Editing a minibinder against a flavohemoprotein

The target is a flavohemoprotein from Palleronia marisminoris, possibly a single domain of it, and the binder is a helical protein of 74 residues.

Target sequence: MGDRTKGAPMPNDDMRLIQPSIARIFVVRRSIGQAFYERLFERQPTFRTMFPTDLRTQARTFDDMIALIVKKTGDPEAVTPVLLAIGRRYLTYGLRPQDLRVIGEVLMEVLCAQTPGGLSPDEAAAWERSFSRAAEVVKLTLADPVPVEG

Starting binder: SRADRVRREAKRLARRIKRRLARGEITEREARIEAADTAFDIFVDYLLDNPDATAEEADELANDFLDWVREPDP

Backbone model:
Amino acid sequence: MGDRTKGAPMPNDDMRLIQPSIARIFVVRRSIGQAFYERLFERQPTFRTMFPTDLRTQARTFDDMIALIVKKTGDPEAVTPVLLAIGRRYLTYGLRPQDLRVIGEVLMEVLCAQTPGGLSPDEAAAWERSFSRAAEVVKLTLADPVPVEG
Amino acid sequence: SRADRVRREAKRLARRIKRRLARGEITEREARIEAADTAFDIFVDYLLDNPDATAEEADELANDFLDWVREPDP
């Protein structure tokens, strides 16, 4: 059992690095979602048939999703329902828990490329920790899907 | 209200999906994906547009949409 009270970054600590980095991207009107889907489909062409074809709408929804997650990432109770909604959406696409690794790798690559000046080591680490926490919630939903009712 | 406006738009979107499916413009799989994406957009947009809204309120709206997509037409 590790020491949980000192030395470990807290979600609020990560938020202090994440929020300014995402703000820099949006000030220059760059789309994380557009870059993400372009790179994802280059890396994994088979995902093209699983995701919807209207990439403009998908990119906008992705950017909104990122903005919402960043807004709530300092409060696990506020962010968890968003992550569960993402998991339910990914289940509909047919994504599996192991697919989150390539998604995370593409996301980190895109965040670095889209942020003016790149990400500092501290910023990159904060994003990686935040994605890892998010991915654990989403993986549980994908590995043990809740039955759909109605 | 804000929720009522969202519900009215959600009903319109659900009818559009069902109409396109019935006309063969989309497959059943495409309809399920469009419904899931629309439900997700309703959820995210409501939380972004209404800072005081709870996830439960946004879920209710998204699920109302999904229920309307699944309803047989009268």

Every structure and binding effect described here is computed, and none is measured.

The starting binder lays its second helix across a mostly helical site. Its F40 sits among target T61, M65, A85, I86 and R89, flanked by F43, V44, L47 and L48. Binder D37 forms a salt bridge with target R89 and hydrogen bonds with Q58 and Y93, while D41 hydrogen bonds to target T61. From the third helix, A55 touches target P81 and D59 pairs with target R88.

Each trial edits the best design so far, called the parent. All edits are to the binder.

Trial 1. What happens with R29V and L47M, at opposite ends of helix 2?

Result: The variant is predicted to bind far worse. In the parent, R29 grazes target T49, M50 and Y93, and L47 rests on target L68. The variant cannot be placed reliably, so neither edit can be singled out.

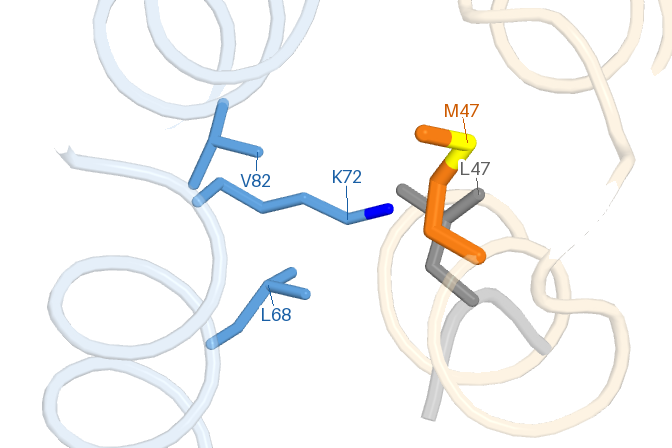
L47M beside target L68, K72 and V82, with the old side chain gray, the new one orange and target residues blue. Only one of the repeated predictions is pictured each time, with dashes for its possible hydrogen bonds; only those that persist from model to model count as bonds in the text.

Trial 2. What about D4E in helix 1 and E71R in the tail?

Result: The ranking is essentially unchanged, and the parent stays. Neither position keeps steady contact with the target before or after, which probably explains why even a charge reversal matters little.

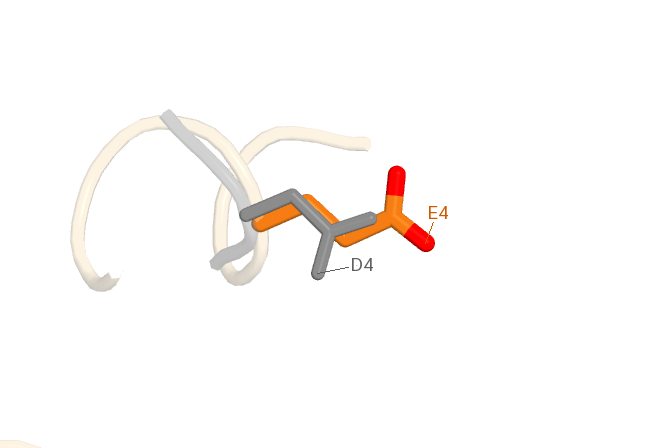
D4E, with no target residue near enough to draw.

Trial 3. How do A36Q and L47I fare in helix 2?

Result: They come out far behind in the prediction. Q36 still touches target T92 and I47 still touches L68, but binder V44 loses target D64. A longer side chain at 36 or a reshaped one at 47 may shift the helix.

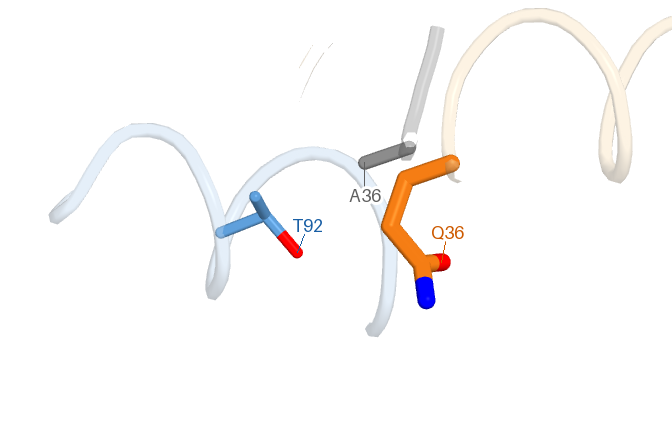
A36Q next to target T92.

Trial 4. What follows from D41N with L48Y?

Result: This design ranks much lower. N41 preserves the hydrogen bond to target T61. Position 48 leaves target D64 and L68 for K71, touching it and making a backbone hydrogen bond. The tyrosine ring may be too bulky for the leucine's place.

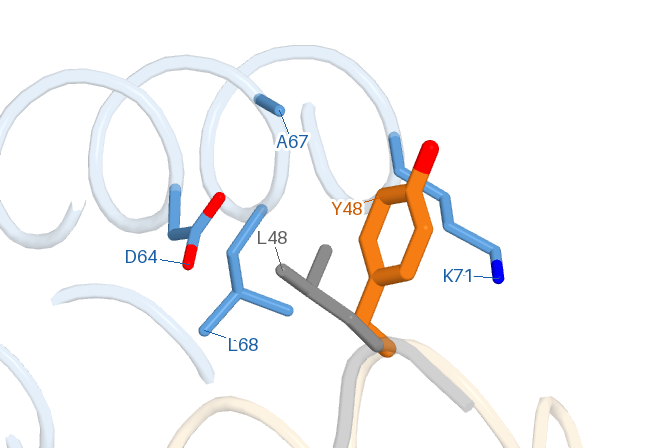
L48Y with target D64, A67, L68 and K71.

Trial 5. What if two aspartates are lengthened, with D37E and D67E?

Result: The variant is far inferior by the score and has no dependable bound structure. D67, in helix 3, had no steady contact, whereas D37 engaged target Q58, R89 and Y93. That makes D37E the likelier cause, suggesting that reach matters as well as charge.

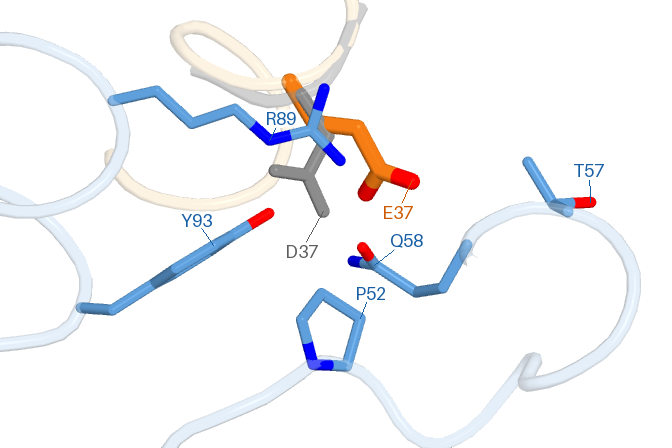
D37E among target P52, T57, Q58, R89 and Y93.

Trial 6. What does D41N do alongside A55P and D59E in helix 3?

Result: The combination is predicted to bind better and becomes the parent. All three positions keep their target partners: N41 bonds to T61, P55 touches P81, and E59 pairs with R88. The contacts therefore do not explain the gain, though proline may steady the start of helix 3. The presence of N41 here points to L48Y as the trouble in trial 4.

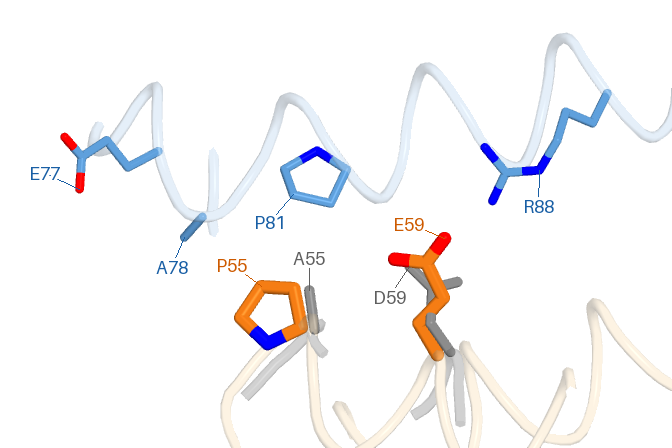
A55P and D59E with target E77, A78, P81 and R88.

Trial 7. How does the new parent respond to R29V and D37Y?

Result: It becomes a much poorer predicted binder, with an uncertain placement. Tyrosine cannot reproduce the salt bridge from D37 to target R89, and valine removes the long arginine that brushed target T49, M50 and Y93. Either could contribute.

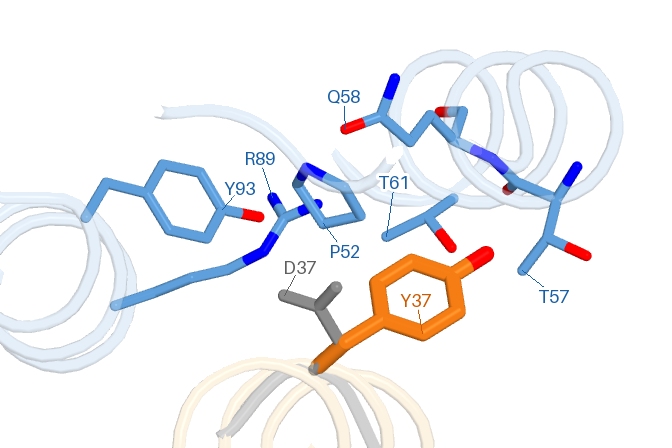
D37Y laid onto the parent's pose, with target P52, T57, Q58, T61, R89 and Y93.

Trial 8. What comes of D45K, L47K and the loop edit P51W?

Result: The design falls far behind in the prediction. K45 ends the like-charge approach of D45 to target D64, and W51 meets target K71 where proline only skimmed K72. K47 still lies against target L68 but brings a positive charge close to K72, a repulsion that may outweigh any benefit.

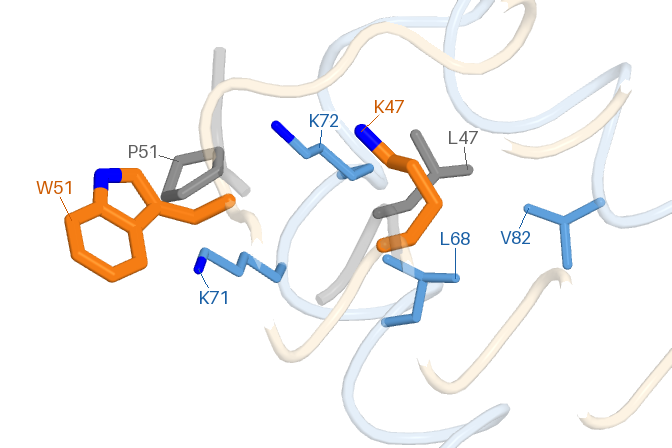
L47K and P51W with target L68, K71, K72 and V82.

Trial 9. What is the effect of A36K, F40Y and L48F along helix 2?

Result: Predicted binding is far worse, and no trustworthy arrangement emerges. In the parent, A36 meets target T92, F40 fills the central pocket, and L48 touches target D64, A67 and L68. All three grow, so crowding is plausible.

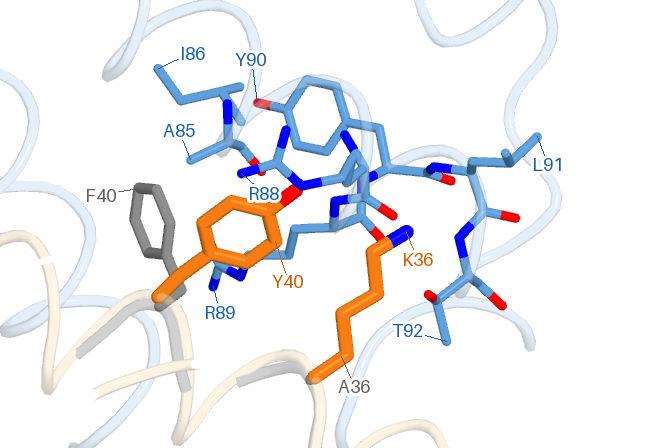
F40Y and A36K laid onto the parent's pose, with target A85, I86, R88, R89, Y90, L91 and T92.

Trial 10. What about A14V in helix 1 and L66F in helix 3?

Result: This pair ranks higher and is carried forward. Position 14 remains without steady contact, but F66 reaches target A85, R88 and R89, where leucine had no lasting partner. An aromatic ring can lie well along arginine side chains, making F66 the likelier contributor.

Elsewhere, binder I33 gains target M50 and binder A58 gains P81. Binder F43 and P55 leave P81, with P55 moving to target E77, and D37 loses its bond to target Y93.

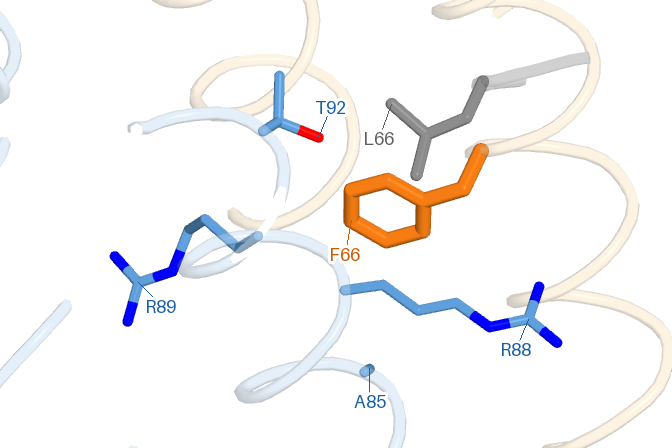
L66F with target A85, R88, R89 and T92, the old binder laid onto the new pose.

Trial 11. How do A36R and L47F perform?

Result: The variant is far inferior by the score, and its position on the target is unresolved. Larger residues replace those touching target T92 and L68. Arginine at 36 would also bring positive charge near target R88, so both size and charge are suspects.

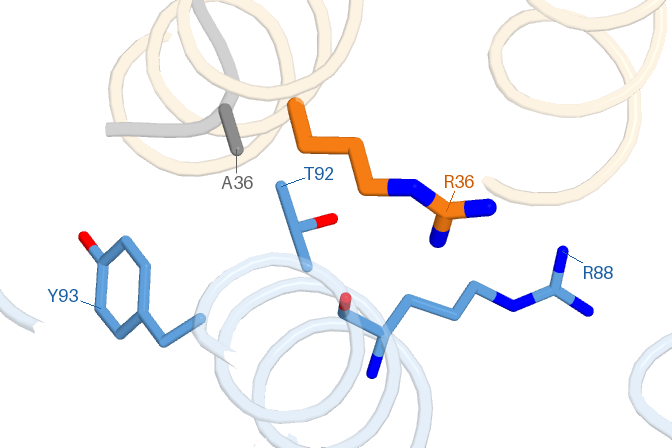
A36R near target R88, T92 and Y93.

Trial 12. What happens with R5E in helix 1 and N41P in helix 2?

Result: The design ranks far lower. Position 5 has no steady contact either way. P41 loses the hydrogen bond to target T61 and only brushes it, and a mid-helix proline probably distorts the backbone. Binder D37 regains target Y93, while I33 loses M50.

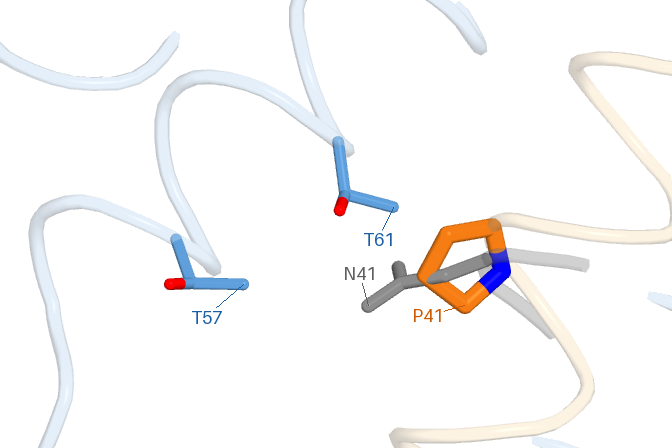
N41P beside target T57 and T61.

Trial 13. What do F40Y and L48M change?

Result: They give a much poorer predicted binder. Y40 keeps the pocket contacts except target M65, perhaps because its hydroxyl suits that nonpolar spot badly. M48 keeps target L68 but loses D64. Binder I33 and A58 lose target M50 and P81 respectively, although D37 recovers its bond to Y93.

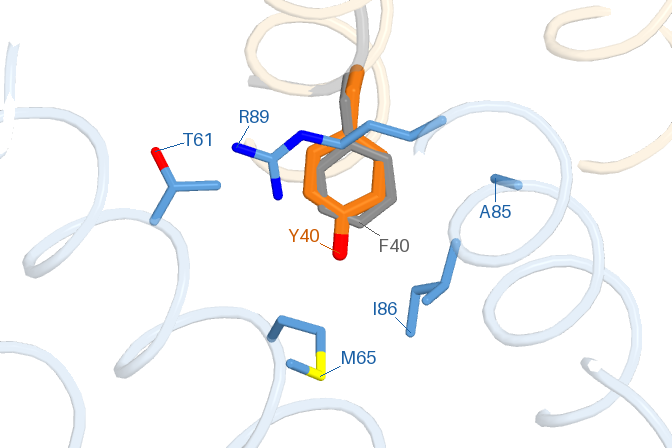
F40Y among target T61, M65, A85, I86 and R89.

Trial 14. Where do R29L, R32L and L47F leave the design?

Result: It comes out far behind in the prediction, without a reliable docking position. In this parent, R29 bonds to the backbone of target T49 and touches M50, while R32 skims T92. Leucine's side chain cannot make that bond, and phenylalanine may again fit poorly against target L68.

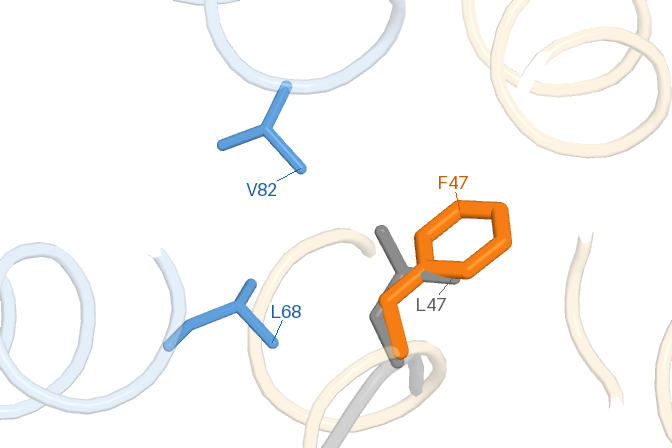
L47F laid onto the parent's pose, with target L68 and V82.

Trial 15. What if both helix 2 phenylalanines change, with F40K and F43L?

Result: The variant is predicted to bind far worse and cannot be placed with confidence. Lysine would put a charge into a largely nonpolar pocket beside target R89. Leucine offers less surface than the ring that covered target V82 and A85.

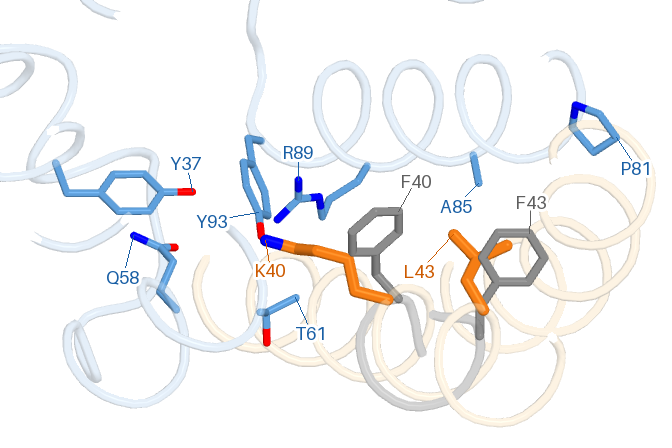
F40K and F43L laid onto the parent's pose, with target Y37, Q58, T61, P81, A85, R89 and Y93.

Trial 16. What follows from D37M, V44F and F66P?

Result: The ranking drops sharply, and the bound structure is uncertain. D37, which touches target P52 in this parent, loses its charge. A bulky ring replaces V44 against target D64, and proline removes the ring lying on target A85, R88 and R89 while probably disturbing helix 3. Their effects cannot be separated.

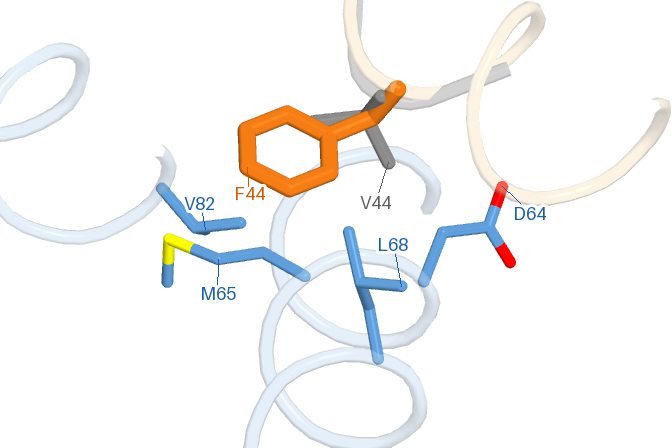
V44F laid onto the parent's pose, with target D64, M65, L68 and V82.

Trial 17. How do L48I and F66W fare?

Result: The pair is superior by the score and is kept. I48 holds target D64 but releases L68. W66 stays on target R88 and trades A85 and R89 for L91. Binder A62 gains a backbone hydrogen bond with target R88, D37 regains Y93, and F43 regains P81, while I33 loses M50 and D37 loses P52. The broader ring may seat helix 3 better, but neither edit is tested alone.

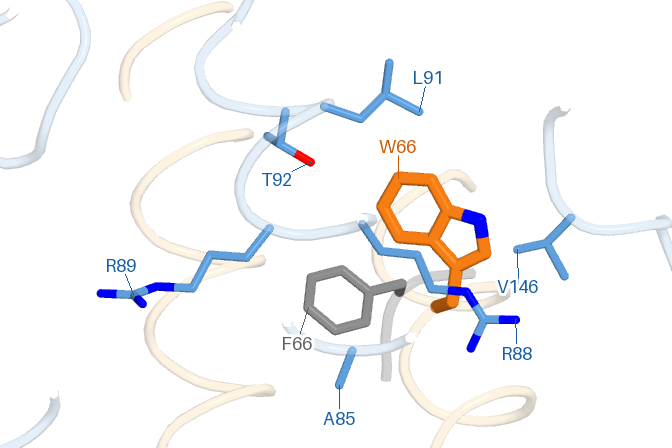
F66W with target A85, R88, R89, L91, T92 and V146.

The design from trial 17 is the best overall. It carries A14V, D41N, L48I, A55P, D59E and L66W, ranks far above the start, and has a confidently predicted interface.

Final binder: SRADRVRREAKRLVRRIKRRLARGEITEREARIEAADTAFNIFVDYLIDNPDATPEEAEELANDFWDWVREPDP

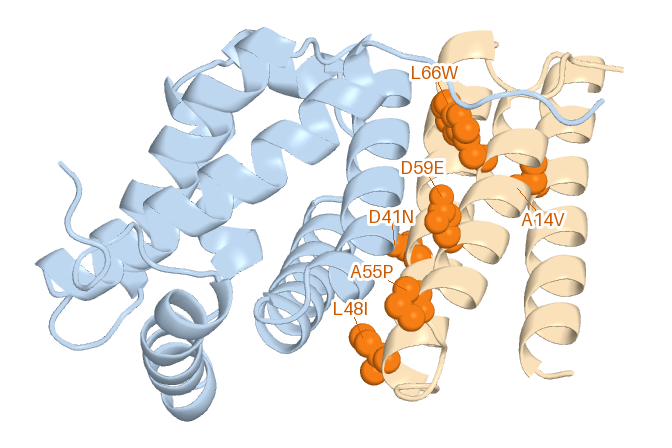
The final complex, with the target pale blue, the binder pale orange and side chains that differ from the start as orange spheres.

What does this target want from a binder?

Because the edits come in groups, these preferences are inferred. The predictions favor phenylalanine at binder position 40, among target T61, M65, A85, I86 and R89, supported by F43 over target P81, V82 and A85. Around that core they favor a small A36 against target T92, a compact V44 against D64, leucine at 47 against L68, and leucine or isoleucine at 48.

The favored polar anchors are binder D37 for target R89 and Y93, R29 for the backbone of target T49 and Y93, and asparagine or aspartate at 41 for target T61. On helix 3, the predictions favor an aromatic residue at 66 against target R88. The best design uses tryptophan there, with A62 and N63 also bonding to R88, and P55, A58 and E59 covering target E77, A78 and P81.

The predictions argue against enlarging binder positions 36 and 44, replacing R29, D37, F40 or L47, adding a ring at 48, or placing proline within the contacting stretch of a helix.